User: The target is a DciA family protein from Streptomycetaceae, possibly just one domain: MSLRTPEWFAPLDRWWLPAVGQDLARNVTPLGLDGQDRLHLTCSTRVWQIQTRLLEQPLTTRVNRCTPQTVAGIVAHVAGQR

The starting nanobody is: QVQLVESGGGLVQAGGSLRLSCAASGLTFSDYKMGWFRQAPGKEREFVAAIMVSGITFYADSVKGRFTISRDNSKNTQYLQMNSLKPEDTAVYYCAASGPGRGLRPGKVQYWGQGTQVTVSS

The two are predicted to dock like this:
Amino acid sequence: MSLRTPEWFAPLDRWWLPAVGQDLARNVTPLGLDGQDRLHLTCSTRVWQIQTRLLEQPLTTRVNRCTPQTVAGIVAHVAGQR
Amino acid sequence: QVQLVESGGGLVQAGGSLRLSCAASGLTFSDYKMGWFRQAPGKEREFVAAIMVSGITFYADSVKGRFTISRDNSKNTQYLQMNSLKPEDTAVYYCAASGPGRGLRPGKVQYWGQGTQVTVSS
């Protein structure tokens, strides 16, 4: 799967940090968008992966208030895993 | 019905400034992503600037440092301050608005204004 980073994607501090707050942003990092416009995230631990998945709807809503393109959802990965 | 009306376009010398306004009726701007696009003759409509519901702003690289988007929710109006204008900025400028679940790509924009002409002479 190839991920795309649109022009608004960097720097993450512009939209990601305001959307999700410091605690989540320290542990969960956006990687890019897939072909279905889902936002792929890398999580520092499995606990953060589980929490991020449980919060998919509120996170998607918060992100979409801060970005010029809407994301359709999230896909959470654990760092160092494929 | 929702209407977006641009104003403030005109003819200006290179290096000059213009302030575009976009007033809305039938919607409350504080709930919408707002933006500006432009289209020069023979070219596709291109992104210029946007302000999100959160207040976060985005700019095309070609206008960063020269243009500033803002909004006044009490007046239901957004603004584009254009400084240090160049002949390359000559285009019809369009106001755009999209609700919280919609994007600001041209094909996803929910409402467009009629456009206002900006012409920058050398």

Where do they meet?

Advisor: The site spans the target's helical residues Arg14, Pro18 and Asn64 to Cys66, and loop residues including Trp8 and Thr67 to Thr70. The nanobody reaches it mainly through CDR2, with help from CDR1 and CDR3. Numbering runs sequentially along each chain, not by an antibody scheme. All structures and binding effects here are computed, not measured.

User: What do Val53 to Gln in CDR2 and Arg105 to Lys in CDR3 together do to predicted affinity?

Advisor: They raise it greatly, and this mutant becomes the working design. Like their predecessors, Gln53 rests against the target's Arg65 and Lys105 against its Gln69. The binder's Lys33 gains contact with target Pro68, while its Thr57 loses a backbone hydrogen bond to target Arg14. These shifts don't clearly explain the gain, and neither edit can be credited alone.

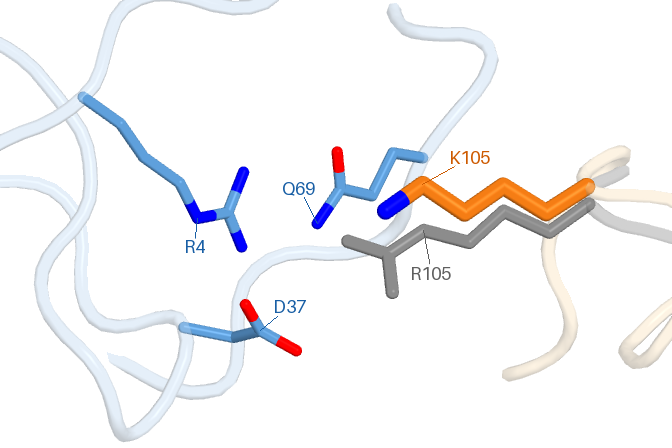
Arg105 to Lys, with the old side chain gray, the new one orange, and target Arg4, Asp37 and Gln69 blue. The close-ups each come from a single predicted structure, whose polar contacts are dashed; some don't hold up in repeat predictions, and the text doesn't count them.

User: Is predicted binding diminished by Gly103 to Lys in CDR3?

Advisor: Yes, sharply. Glycine only grazes the target's Pro68 and Thr70, whereas lysine forms a salt bridge with its Asp37 and touches Gln69. The binder's Asp61 also comes near the target's like-charged Glu7. The contacts leave the loss unclear, but the loop may need glycine's flexibility.

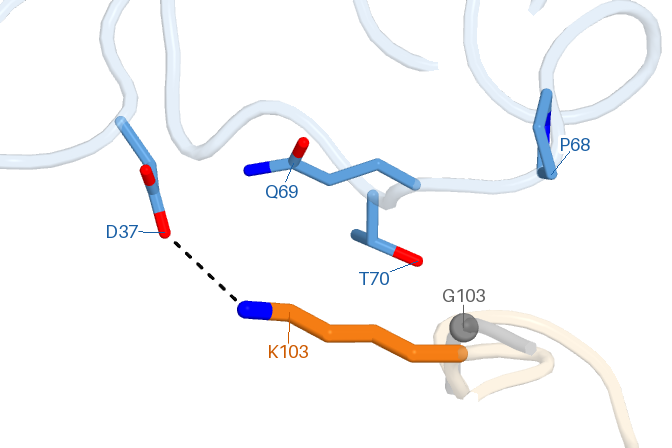
Gly103 to Lys, with target Asp37, Pro68, Gln69 and Thr70.

User: How does Gln53 to Trp with Phe58 to Val, both in CDR2, stack up against the working design?

Advisor: Far behind in predicted binding, with no reliable pose. In the working design, Phe58 lies against the target's Trp8, Arg14, Thr67 and Pro68. Valine may be too small to span them, though bulky Trp53 beside target Arg65 could also be responsible.

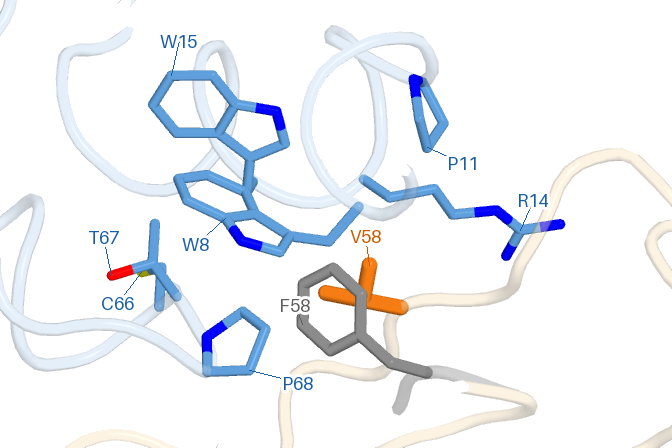
Phe58 to Val, with target Trp8, Arg14, Thr67 and Pro68.

User: What does Met52 to Gly in CDR2 do to modelled affinity?

Advisor: It reduces it severely, leaving no trustworthy complex. Methionine sits against the target's Cys66, Thr67 and Pro68, so removing the side chain probably leaves a gap there.

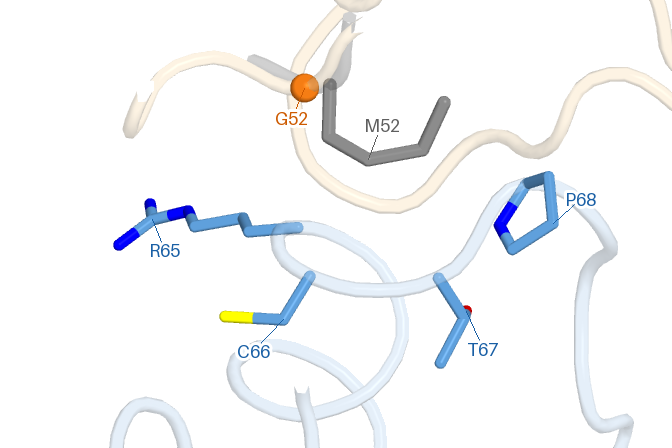
Met52 to Gly, with target Arg65 to Pro68.

User: Is predicted binding weakened by Lys33 to Asp in CDR1 with Ile56 to Met in CDR2?

Advisor: Yes, greatly, and the binder's placement becomes uncertain. Lys33 hydrogen-bonds to the target's backbone at Asn64 and Thr67, a donor role that short, negative aspartate is unlikely to fill. Ile56 nestles against target Arg14, Pro18 and Cys66, so replacing it may cost something too.

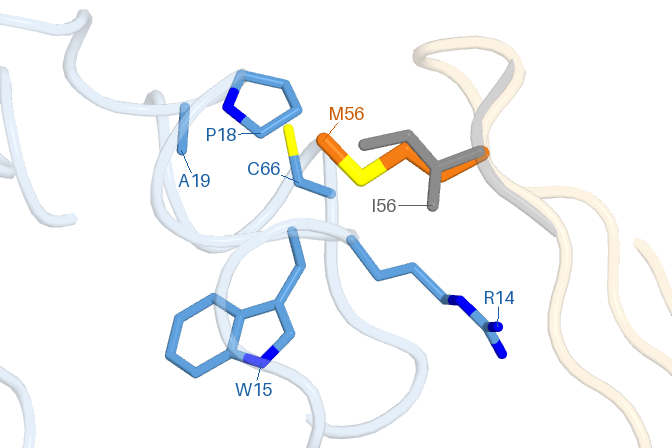
Ile56 to Met, overlaid on the earlier pose, with target Arg14, Pro18 and Cys66.

User: How does Lys33 to Tyr with Gln53 to Met compare with the working design?

Advisor: It falls far behind in the predictions, without a dependable pose. Tyrosine's rigid ring probably cannot reproduce lysine's bonds to the target backbone. Methionine also removes a polar group beside target Arg65, and the two effects can't be separated.

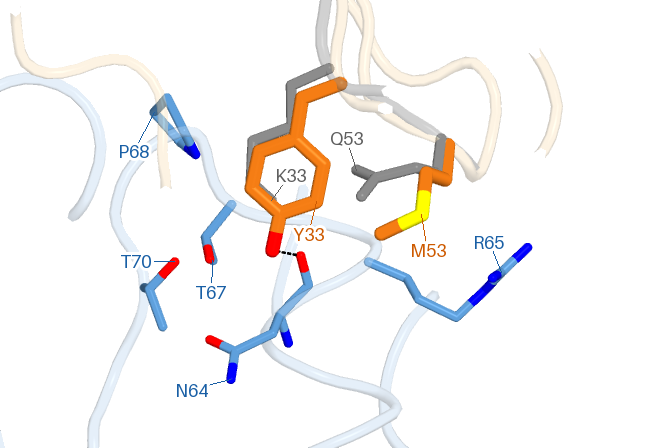
Lys33 to Tyr and Gln53 to Met, with target Asn64, Arg65 and Thr67.

User: What does Met52 to Asn do to expected affinity?

Advisor: It lowers it steeply, and no convincing complex emerges. Asparagine's polar amide seems a poor substitute for methionine's nonpolar contact with the target's Cys66 to Pro68.

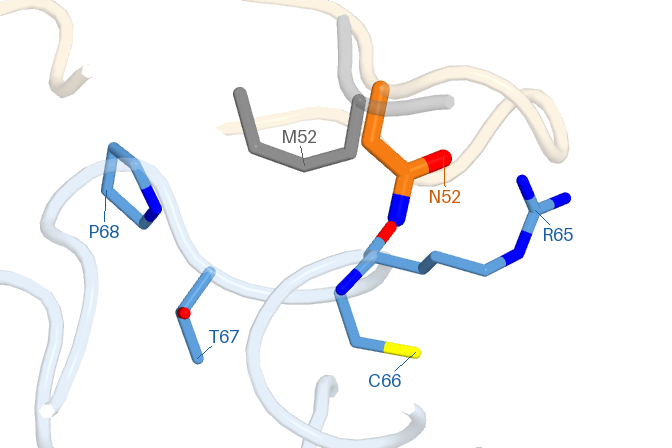
Met52 to Asn, overlaid on the earlier pose, with target Arg65 to Pro68.

User: Is modelled binding diminished by Lys33 to Ile with Ser54 to Gln in CDR2?

Advisor: Yes, heavily, with the pose unresolved. Isoleucine's side chain cannot make lysine's hydrogen bonds. Ser54 bonds to the target's Arg65 backbone and touches Cys66, a close approach that glutamine might crowd. Either edit could be the cause.

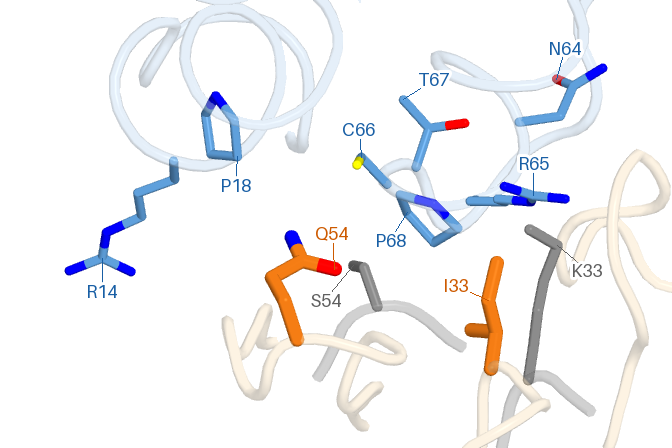
Lys33 to Ile and Ser54 to Gln, with target Asn64 to Pro68.

User: How does Ile56 to Phe with Phe58 to Tyr stack up?

Advisor: Far behind the working design in predicted binding. Phe56 still touches the target's Arg14 but loses Pro18 and Cys66. Tyr58 keeps target Trp8 and Pro68 and hydrogen-bonds to the Cys66 backbone, but loses Arg14 and Thr67. The lost packing may outweigh the added bonding, which includes a backbone bond from binder Gln53 to target Arg65.

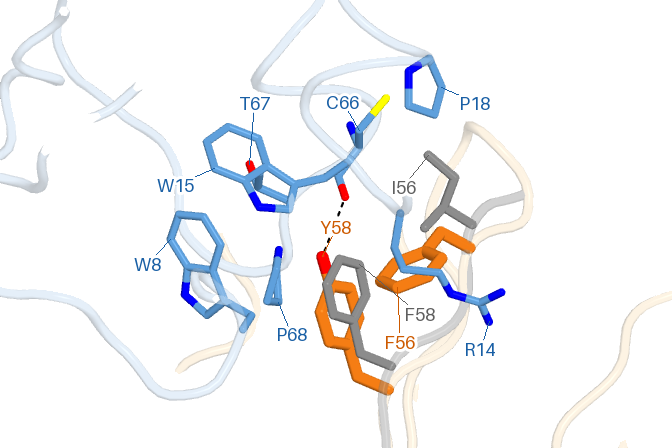
Ile56 to Phe and Phe58 to Tyr, with target Trp8, Arg14, Pro18 and Cys66.

User: What does Gly101 to Arg in CDR3 do to predicted affinity?

Advisor: It leaves it about the same, so the working design keeps glycine. Both residues merely brush the target's Thr70, suggesting that this position lies at the interface's edge.

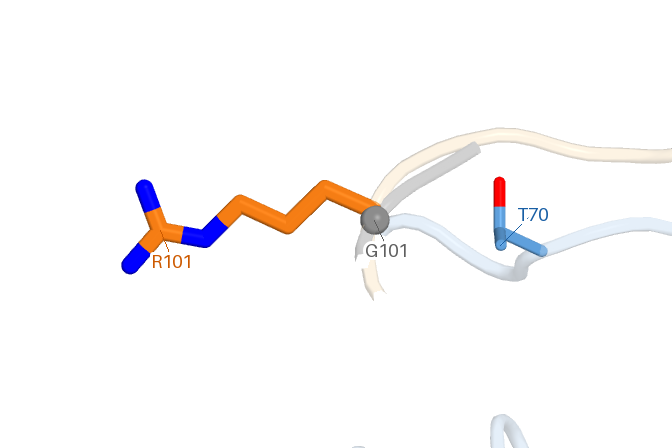
Gly101 to Arg, with target Thr70.

User: Is computed binding diminished by Phe58 to Ile?

Advisor: Yes, by a wide margin. Isoleucine keeps the target's Pro68 but loses Trp8, Arg14 and Thr67. Being hydrophobic is apparently not enough here, and the breadth of a ring seems to matter.

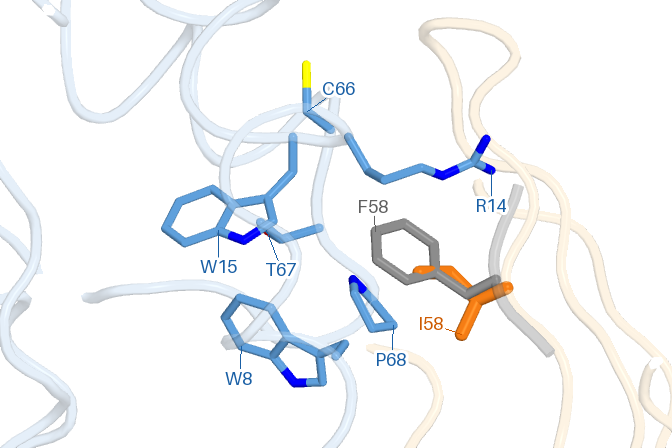
Phe58 to Ile, with target Trp8, Arg14, Thr67 and Pro68.

User: How does Met52 to Ser with Ile56 to Trp compare with the working design?

Advisor: It is predicted to trail far behind, with no credible pose. Small, polar serine probably gives up packing on the target's Cys66 to Pro68, while tryptophan may be too bulky beside its Arg14 and Pro18. The pair hides each edit's share.

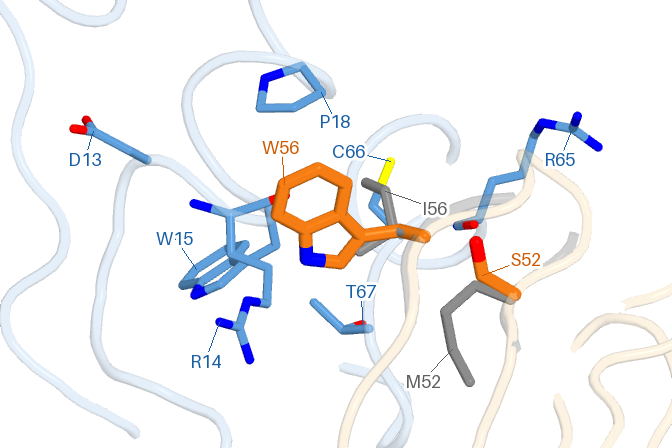
Met52 to Ser and Ile56 to Trp, overlaid on the earlier pose, with target Arg14, Pro18 and Cys66.

User: What does Met52 to Val do to modelled affinity?

Advisor: It raises it, and Val52 joins the working design. Valine keeps methionine's contacts with the target's Cys66, Thr67 and Pro68, perhaps with less flexibility to lose on binding. Binder Thr57 regains its backbone bond to target Arg14, although binder Asp61 moves near target Glu7.

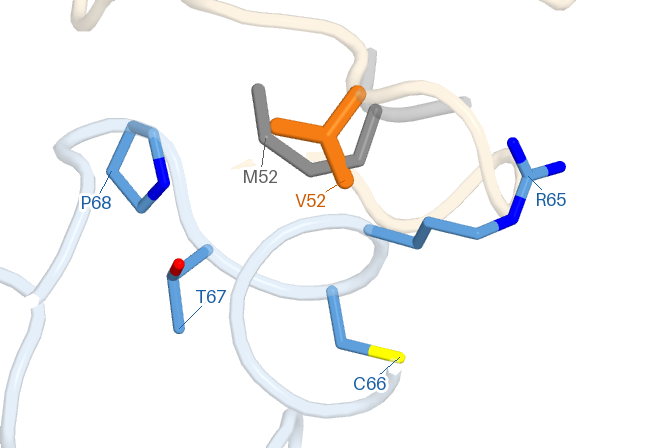
Met52 to Val, with target Arg65 to Pro68.

User: Is predicted binding diminished by Phe58 to Tyr with Arg102 to Tyr in CDR3?

Advisor: No, it is enhanced, and both edits enter the working design. Tyr58 keeps the ring's contacts with the target's Trp8, Arg14, Thr67 and Pro68 and adds a hydrogen bond to the Cys66 backbone. Tyr102 bonds through its own backbone to target Thr70, which arginine only skims, while binder Lys105 leaves target Gln69. Neither edit is isolated, but the result suggests that Phe56 is the liability in the earlier Tyr58 mutant.

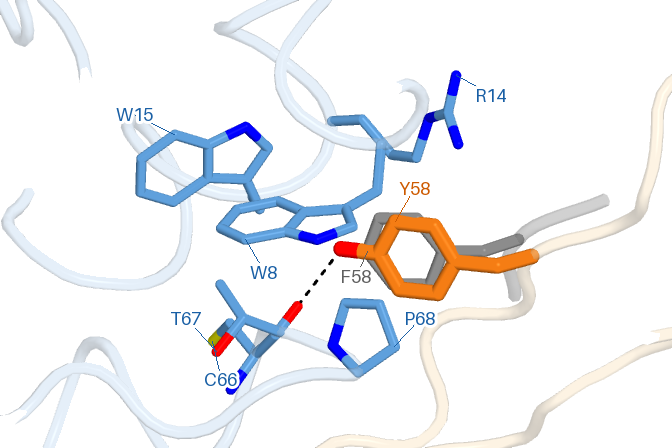
Phe58 to Tyr, with target Trp8, Arg14 and Cys66 to Pro68.

User: How does Val52 to Phe stack up against the working design?

Advisor: Far behind in modelled binding, with no settled pose. The ring probably overfills the space valine occupies against the target's Cys66 to Pro68.

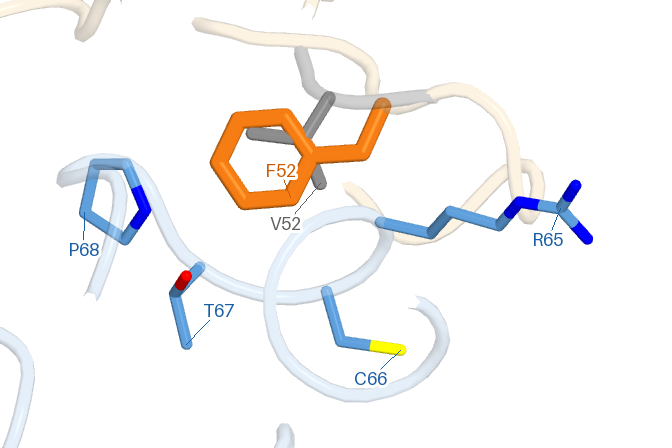
Val52 to Phe, with target Arg65 to Pro68.

User: What does Tyr102 to Ser do to predicted affinity?

Advisor: It leaves it roughly level, and Tyr102 stays. Serine makes the same backbone bond to the target's Thr70, and binder Lys105 touches target Gln69 again. The ring at 102 therefore seems dispensable.

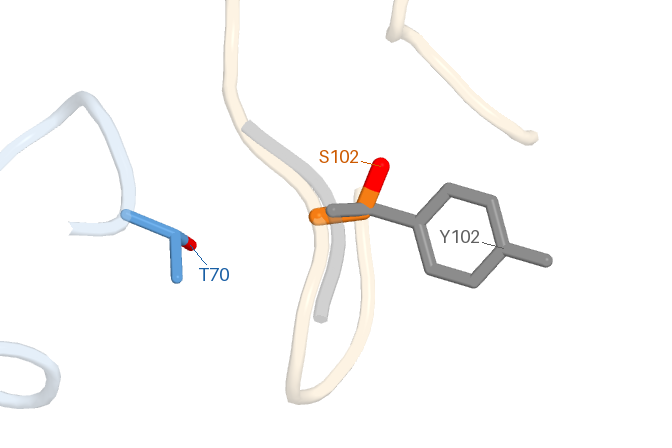
Tyr102 to Ser, with target Thr70.

User: Which design is best overall?

Advisor: The one carrying Val52, Gln53, Tyr58, Tyr102 and Lys105. It has a confidently modelled interface and is predicted to bind far better than the start: QVQLVESGGGLVQAGGSLRLSCAASGLTFSDYKMGWFRQAPGKEREFVAAIVQSGITYYADSVKGRFTISRDNSKNTQYLQMNSLKPEDTAVYYCAASGPGYGLKPGKVQYWGQGTQVTVSS

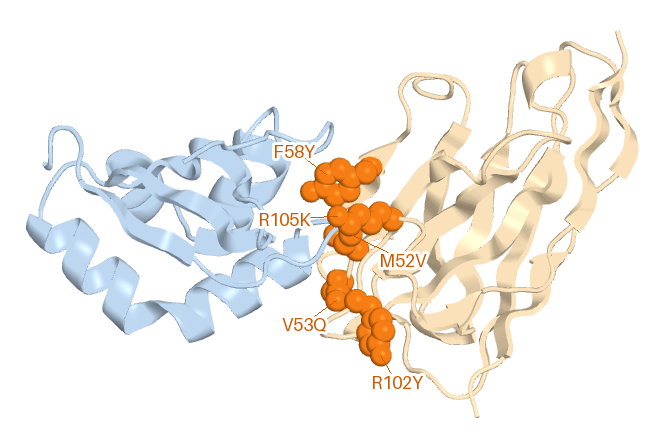
The final complex, with the target pale blue, the binder pale orange and the changed side chains as orange spheres.

User: What does this target want from a binder?

Advisor: The predictions favor close packing and backbone hydrogen bonds along the target's Asn64 to Pro68. Binder position 52 suits a moderately sized nonpolar side chain, with valine the best tried, while glycine, asparagine and phenylalanine fare badly. Position 58 suits an aromatic ring reaching target Trp8, Arg14 and Pro68, and tyrosine there can also bond to the Cys66 backbone.

They also favor keeping the binder's Lys33 and Ser54 for their bonds to the target backbone and Ile56 for its fit against target Pro18, though these are only ever changed in pairs. Gln53 and Lys105 are favored together. In CDR3, Leu104 bonds backbone to backbone with target Pro68, and positions 101 and 102 tolerate the substitutions tried. Avoid lysine at 103 despite its salt bridge, smaller aliphatic side chains at 58, and probably bulky rings at 56.